A helical minibinder against Propionibacteriales RPABC4/Spt4

A tyrosine stands out from one helix of the target, where both helices of the starting binder reach it. Around it lie hydrophobic side chains, a run of alanines on a neighbouring helix, and scattered charges. The target is RNA polymerase subunit RPABC4/transcription elongation factor Spt4 from Propionibacteriales, possibly a single domain of it. All structures and binding outcomes here are computed rather than measured.

Target sequence: MTRLTVRGRRHDHAGARAYVLDRRITGHDSFRPADLLVEGSPSHRTLARVRVLTLDDLTLVCPLPDQPALTQEWEGVLVLPDTPRATDLPADLAASLAAVGITPDRIEEAQRRYLAGFVAEARPGPTRDARVAVAVSAVRRGLAD

Starting binder, 63 residues: MSRRERYRRTLRLMISFLKDLIGGAAQLAAENPGDRTVKPITDDITFRFGMNLAKTQRKLAAR

Co-folded model of the target and the binder:
Amino acid sequence: MTRLTVRGRRHDHAGARAYVLDRRITGHDSFRPADLLVEGSPSHRTLARVRVLTLDDLTLVCPLPDQPALTQEWEGVLVLPDTPRATDLPADLAASLAAVGITPDRIEEAQRRYLAGFVAEARPGPTRDARVAVAVSAVRRGLAD
Amino acid sequence: MSRRERYRRTLRLMISFLKDLIGGAAQLAAENPGDRTVKPITDDITFRFGMNLAKTQRKLAAR
């Protein structure tokens, strides 16, 4: 678990609320989940679940939709989990691939890891079911070429 | 193959993969027209992969 002191300034992007950080954070190729702790006073902390993305020279923090509002500018601690390694495809993804005749070995290793993380981020429910369907469709498109 | 060539090949493969993911989201949306549960989900997926696609394309262009 990595903790980084950061300052954020509001910078809306593509209609989504985002905050540009005062420092560039590397070591990830896609949105990275993190927690953001913004301290207004010793007894009042704001905890927000966020996604972190570095574009060019800027790192953005994008709070998830139902998270508390942050001020225009803030200082806080970004808590980055250790990079987890998905060793296997989630069972529901693997089952859906098998249903259309696709074994994991037909999928490039980096793509398998990306899909595993993409699906695992969602709790069971309609969002996760949609992510599985999208993943299966994407794999079928790639194999058809 | 040099280290640089392997890196660039990896980026091109990721670009193709992200395009396939966007295509998968579009297909799911087309299969479920007017579905109030599916549309917000596929919109979010398309936004996410579109952002990652743009990021990956910029890495490839940077040499």
């Amino acid at each position: 678990m990595t903790r980084l002191t950061v300052r954020g300034r509001r910078h809306d992007h593509a209609g989504a609320r985002a905050y540009v950080l005062d420092r560039r954070i590397t070591g990830h190729d896609s949105f990275r989940p993190a927690d953001l702790l913004v301290e207004g006073s010793p007894s009042h902390r704001t905890l927000a679940r966020v996604r972190v993305l570095t574009l060019d020279d800027l790192t953005l923090v994008c709070p998830l939709p139902d998270q508390p509002a942050l001020t225009q500018e803030w200082e806080g601690v970004l808590v980055l989990p250790d990079t987890p390694r998905a060793t296997d495809l989630p069972a529901d993804l693997a089952a859906s691939l098998a249903a259309v005749g696709i074994t994991p070995d037909r999928i490039e290793e980096a793509q398998r890891r990306y899909l595993a993380g993409f699906v695992a981020e969602a709790r069971p429910g309609p969002t996760r079911d949609a992510r599985v369907a999208v993943a299966v469709s994407a794999v079928r498109r790639g194999l058809a070429d | 193959m040099s280290r640089r060539e392997r890196y660039r090949r990896t980026l091109r493969l990721m670009i193709s993969f992200l395009k396939d993911l966007i295509g998968g989201a579009a297909q799911l949306a087309a299969e479920n027209p007017g579905d109030r549960t599916v549309k917000p989900i596929t919109d979010d997926i398309t936004f996410r992969f579109g952002m990652n696609l743009a990021k990956t394309q910029r890495k490839l262009a940077a040499r």

The tyrosine is target Y114. Binder helix 1 meets it with F17, L18 and L21, then continues toward target V134, A138 and R141. Helix 2 meets it with F49 and N52, covers target F118, and forms salt bridges to target R51, E121 and D56.

After L21I and I45T, the binder is predicted to show a large loss in affinity relative to the start. Binder L21 spans target Y114 and A138, while isoleucine reaches only A138. Binder I45 spans target F118 and V134, while threonine keeps only F118. The backbone hydrogen bond from binder G23 to target R141 also goes. Both substitutions seem to thin the hydrophobic centre, and the start remains the running best.

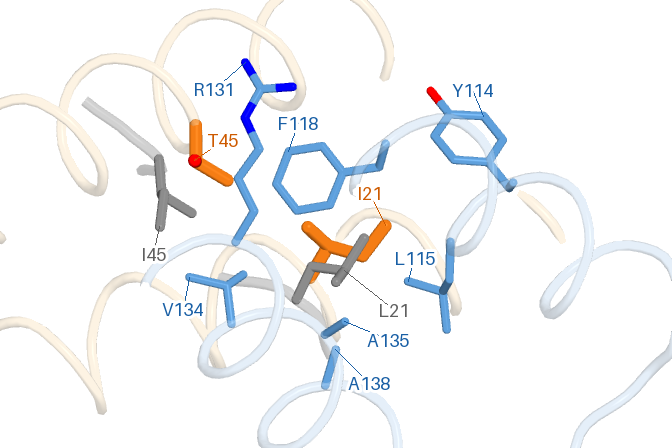
L21I and I45T near target Y114, F118, V134 and A138, with old side chains gray, new ones orange and target residues blue. Dashes in these pictures mark polar contacts in a single prediction; the description keeps to bonds found in a majority of the models.

In terms of predicted binding, Q27L with K55V is a long step backward. In binder helix 1, Q27 hydrogen-bonds to target S137 and R141, which leucine can only graze. In helix 2, K55 lies against target T54 and L55, and valine keeps just L55. New contacts from binder M51 to target F31 and binder K59 to target L55 do not compensate. The missing hydrogen bonds are a plausible cause, though neither substitution is tested alone.

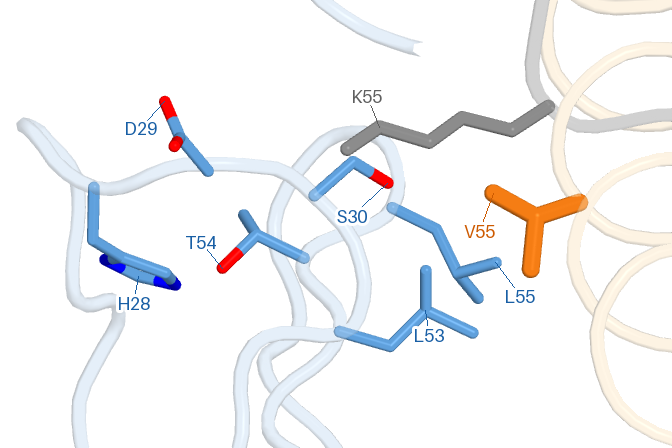
K55V beside target L53, T54 and L55.

Carrying I41K and N52S, both in helix 2, the binder is expected to bind far less readily. Binder I41 rests on target P126, T127 and A130, and binder N52 hydrogen-bonds to target Y114. The mutant cannot be placed reliably on the target, so I can only infer that a charge suits the first patch poorly or that serine is too short for the tyrosine.

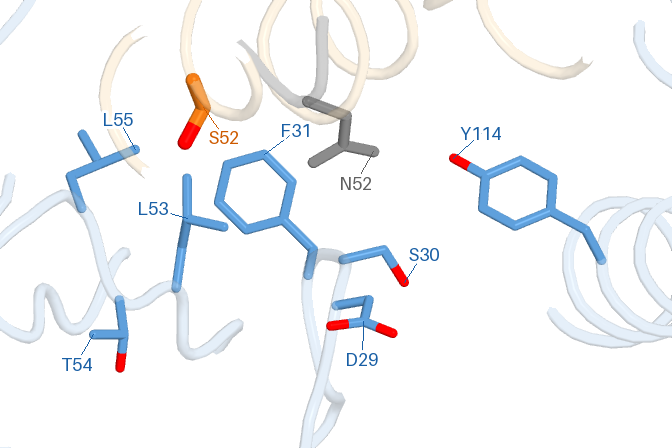
N52S, laid onto the earlier design's pose, near target F31, L53 and Y114.

Take D44I with M51Q, also in helix 2. The pair badly hurts predicted binding. Binder D44 forms a salt bridge with target R51, and binder M51 lies against target H13 and L53. No dependable pose emerges for the mutant, but isoleucine cannot pair with a charge, and glutamine is a polar stand-in for methionine, so either could contribute.

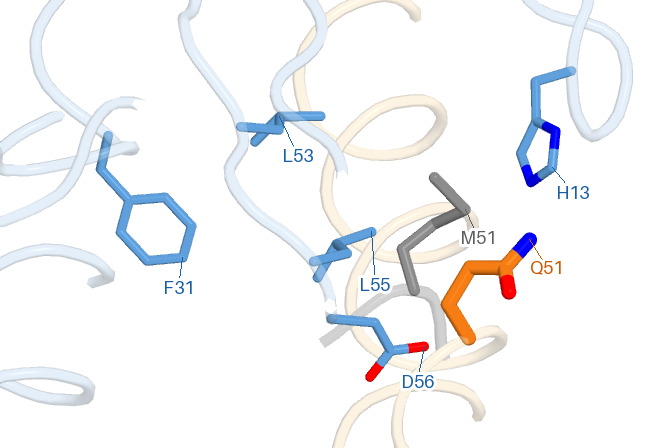
M51Q among target H13, F31, L53 and L55.

Given F17Y and A25Y in helix 1, we would expect greatly diminished binding. Binder F17 sits against target Q111, Y114 and L115, and binder A25 against target V134. Where this mutant docks is uncertain. A buried hydroxyl at 17 or a large ring in the alanine's space could each spoil the fit.

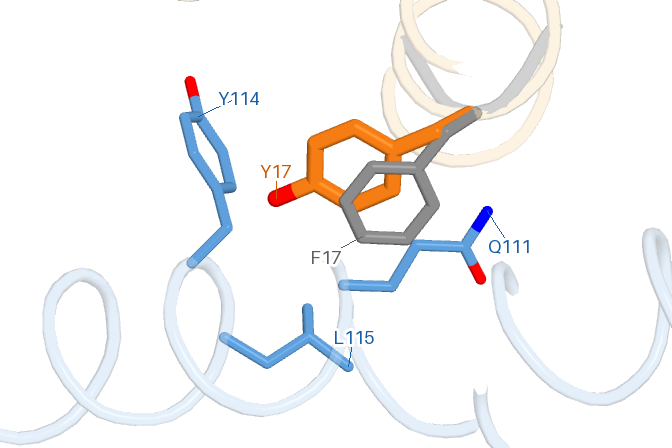
F17Y, laid onto the earlier design's pose, with target Q111, Y114 and L115.

The predicted effect of D20N on affinity is beneficial. In binder helix 1, D20 lies against target A138 and R141, but also near the negative charge of target D145. Asparagine keeps the shape and the packing without the charge, so relief of repulsion is the likely explanation. Although binder A25 slips off target V134, this mutant becomes the running best.

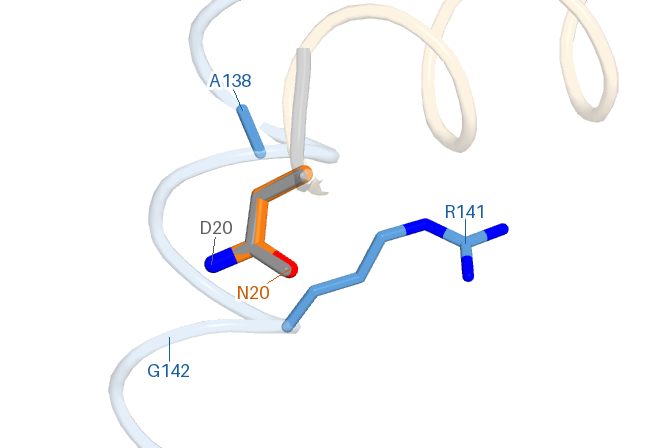
D20N beside target A138, R141 and G142.

After R48L, the binder shows a loss in computed affinity relative to the running best. In helix 2, R48 now touches target F118 and forms a salt bridge with target E121, while sitting near the like charge of target R131. Leucine settles against target F31 and R51 instead, and binder I41 loses target P126. The salt bridge apparently outweighs any repulsion, and the arginine stays.

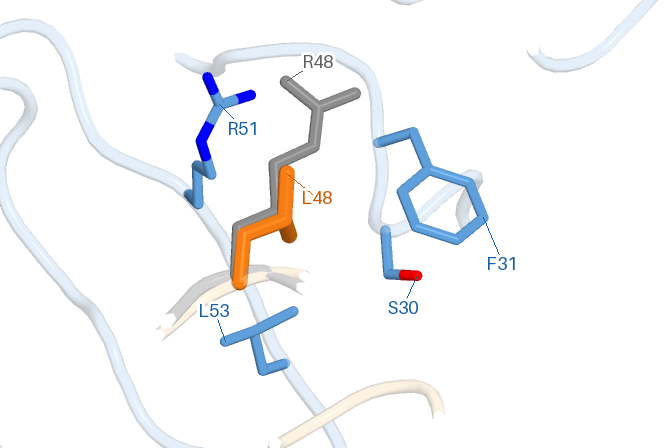
R48L near target F31, R51 and L53, with the old binder laid onto the new pose.

For modelled binding, R6P is a step backward. Neither residue at this early position in binder helix 1 holds a steady contact with the target, so contacts do not explain the result. Proline lacks the backbone NH that a helix uses, and may unsettle the binder's own fold.

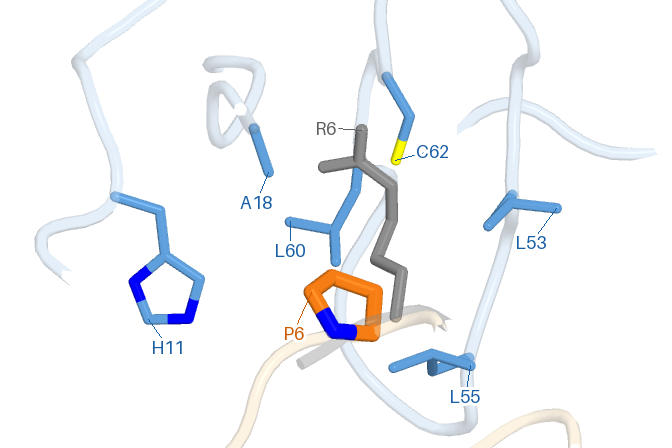
R6P with target H11, L53, L55 and L60, the old binder laid onto the new pose.

With L18F and R63A, the binder is predicted to bind more readily. In the running best, binder L18 only brushes target Y114, whereas phenylalanine packs against it from helix 1, even as binder L21 gives up its own contact there. Position 63, the binder's tail, has no lasting contact either way. The aromatic pairing is the tempting explanation, but it is not isolated. Both substitutions join D20N in the running best.

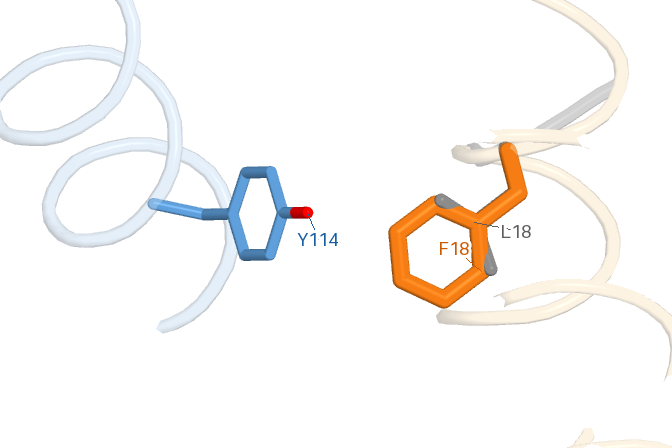
L18F beside target Y114, with the old binder laid onto the new pose.

Consider F17S with I45E. Together they severely weaken predicted binding. Binder F17 covers target Q111, Y114 and L115, and binder I45 covers target F118 and V134. The mutant has no trustworthy pose. Presumably a small polar group and a carboxylate are poor partners for these largely hydrophobic surfaces.

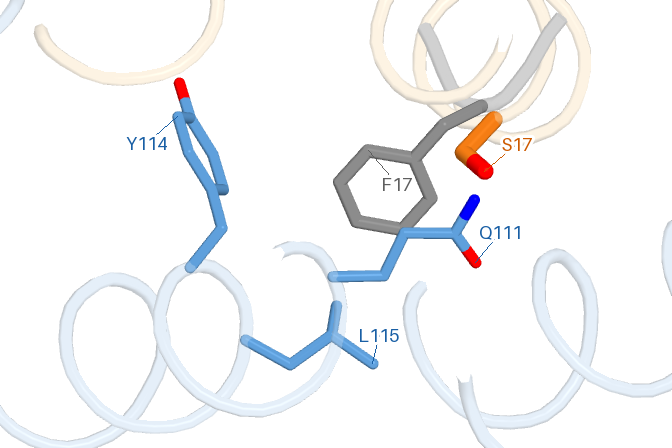
F17S, laid onto the earlier design's pose, near target Q111, Y114 and L115.

Given G24L, binding is expected to be much diminished. Binder G24, in helix 1, skims target V134, S137 and R141. Leucine presses on target S137, A138 and R141, and binder M14 picks up target A110 and Y114. However, binder N20 loses target A138, binder L28 loses target A130, and the binder G23 hydrogen bond to target R141 breaks. Binder D44 also nears the like charge of target E121. I read this as a side chain wedging apart two closely set helices.

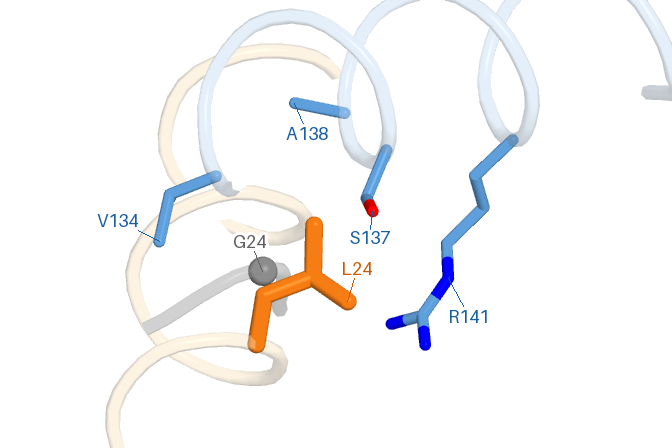
G24L facing target V134, S137, A138 and R141.

The computed effect of F17L with N52Q on affinity is favorable. Binder L17 keeps the phenylalanine's partners, target Q111, Y114 and L115. Binder Q52 gives up the hydrogen bond to target Y114 and only grazes that residue, F31 and L53. Meanwhile more of helix 1 engages: binder R9 forms a salt bridge with target E108, binder L13 leans on the same glutamate, and binder M14 meets target A110. The smaller leucine may let the helix settle, though the credit belongs to the pair. Both are carried into the running best.

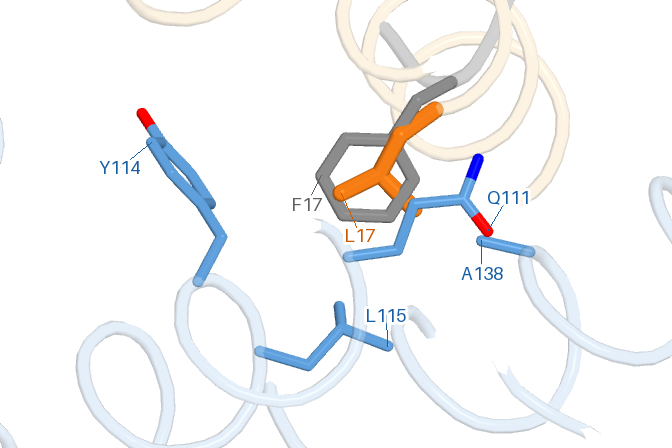
F17L among target Q111, Y114, L115 and A138.

After M51N and Q52T, predicted affinity is about level with the running best. Binder M51 lies against target H13, L53 and L55, and binder Q52 has only its glancing contacts, while neither replacement touches the target consistently. The contacts do not explain why losing the methionine's packing costs so little. The running best is unchanged.

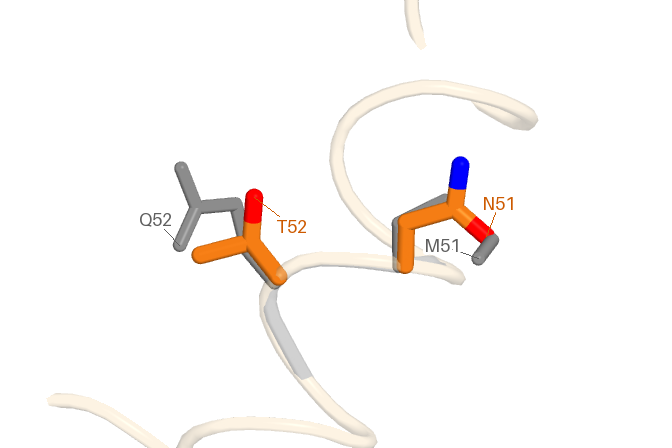
M51N and Q52T, with the old binder laid onto the new pose and no target residue close enough to draw.

In terms of expected binding, L17S with L21F is a major setback. Serine at binder 17 abandons target Y114 and L115 and scarcely reaches Q111. Phenylalanine at binder 21 keeps target L115 and A138 and trades V134 for F118 and A135. Binder R9 loses its salt bridge to target E108, and binder M14 loses target A110 and Q111. Whatever the ring adds, the early part of helix 1 seems to loosen.

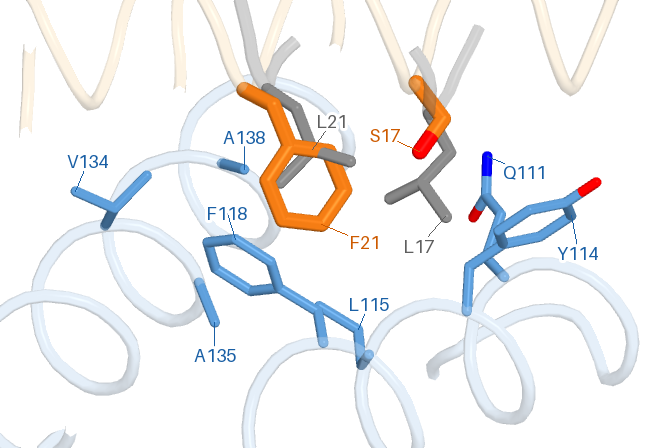
L17S and L21F near target Q111, Y114, L115, F118 and A138.

Bearing A25F, the binder is predicted to bind much less readily. In the running best, binder A25 again touches target V134. Phenylalanine adds target F118 and R131, and binder Q52 gains packing and a hydrogen bond with target Y114. Against that, the hydrogen bonds from binder G23 to target R141 and binder Q27 to target S137 are lost, and binder L28 leaves target A130. Bulk here probably levers the end of helix 1 away, which would also fit the mutant containing A25Y.

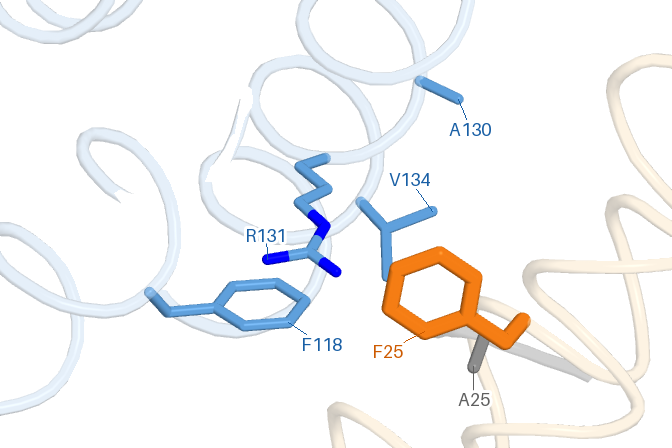
A25F among target F118, A130, R131 and V134.

Now take M14Y with L17S. This pair sharply reduces modelled binding. Binder M14 spans target A110, Q111 and Y114, but tyrosine keeps only Y114, and serine at binder 17 keeps only target Q111. The salt bridge from binder R9 to target E108 goes, as does the backbone hydrogen bond between binder L13 and target Q111. Every mutant with serine at 17 fares badly, suggesting a need for a hydrophobic side chain, although serine is never tried alone.

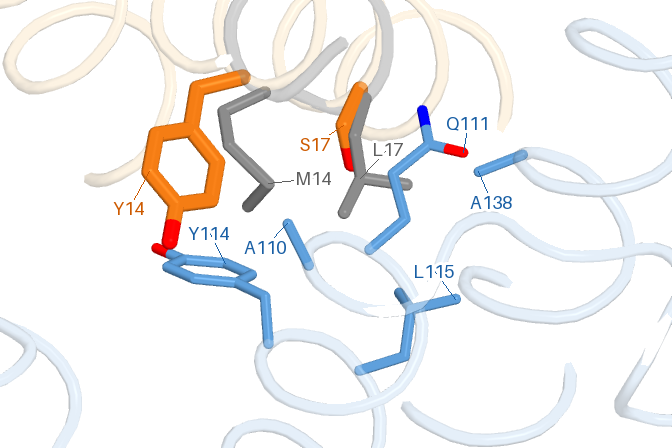
M14Y and L17S beside target A110, Q111, Y114 and L115.

The best design of the series carries F17L, L18F, D20N, N52Q and R63A. It is predicted to bind far better than the start, and its interface is modelled with confidence.

Final binder: MSRRERYRRTLRLMISLFKNLIGGAAQLAAENPGDRTVKPITDDITFRFGMQLAKTQRKLAAA

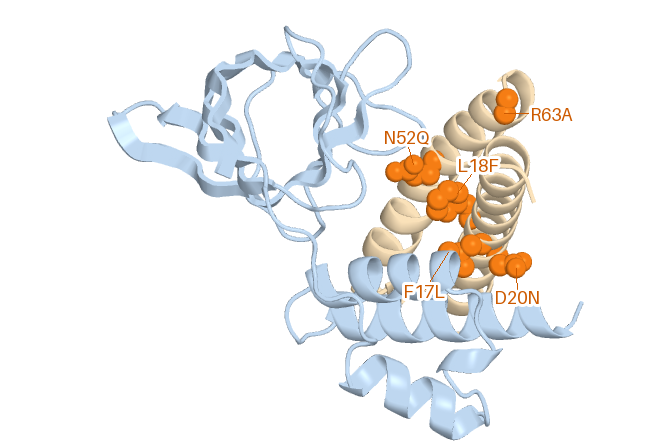
The whole final complex, with the target pale blue, the binder pale orange and side chains that differ from the start as orange spheres.

The predictions favor a hydrophobic centre over target Y114, L115, F118 and V134, supplied by binder L17, F18, L21, I45 and F49. Binder M14 extends it toward target A110, and binder L28 and I41 toward target A130. Where helix 1 passes target V134 through R141, they favor a close approach: a neutral amide at binder 20, glycine at 24, alanine at 25, and hydrogen bonds from Q27 and the G23 backbone.

Around this centre, the favored design pairs binder R9, D44, R48 and R58 with target E108, R51, E121 and D56 respectively, though only R48 is tested alone. Binder 51 and 52 appear more tolerant, at least of asparagine and threonine together. On the binder, the predictions argue against bulk at 24 or 25, a negative charge at 20, loss of the salt bridge at 48 and proline in helix 1. Less directly, from paired substitutions, they also argue against polar or charged side chains at 17, 41 and 45.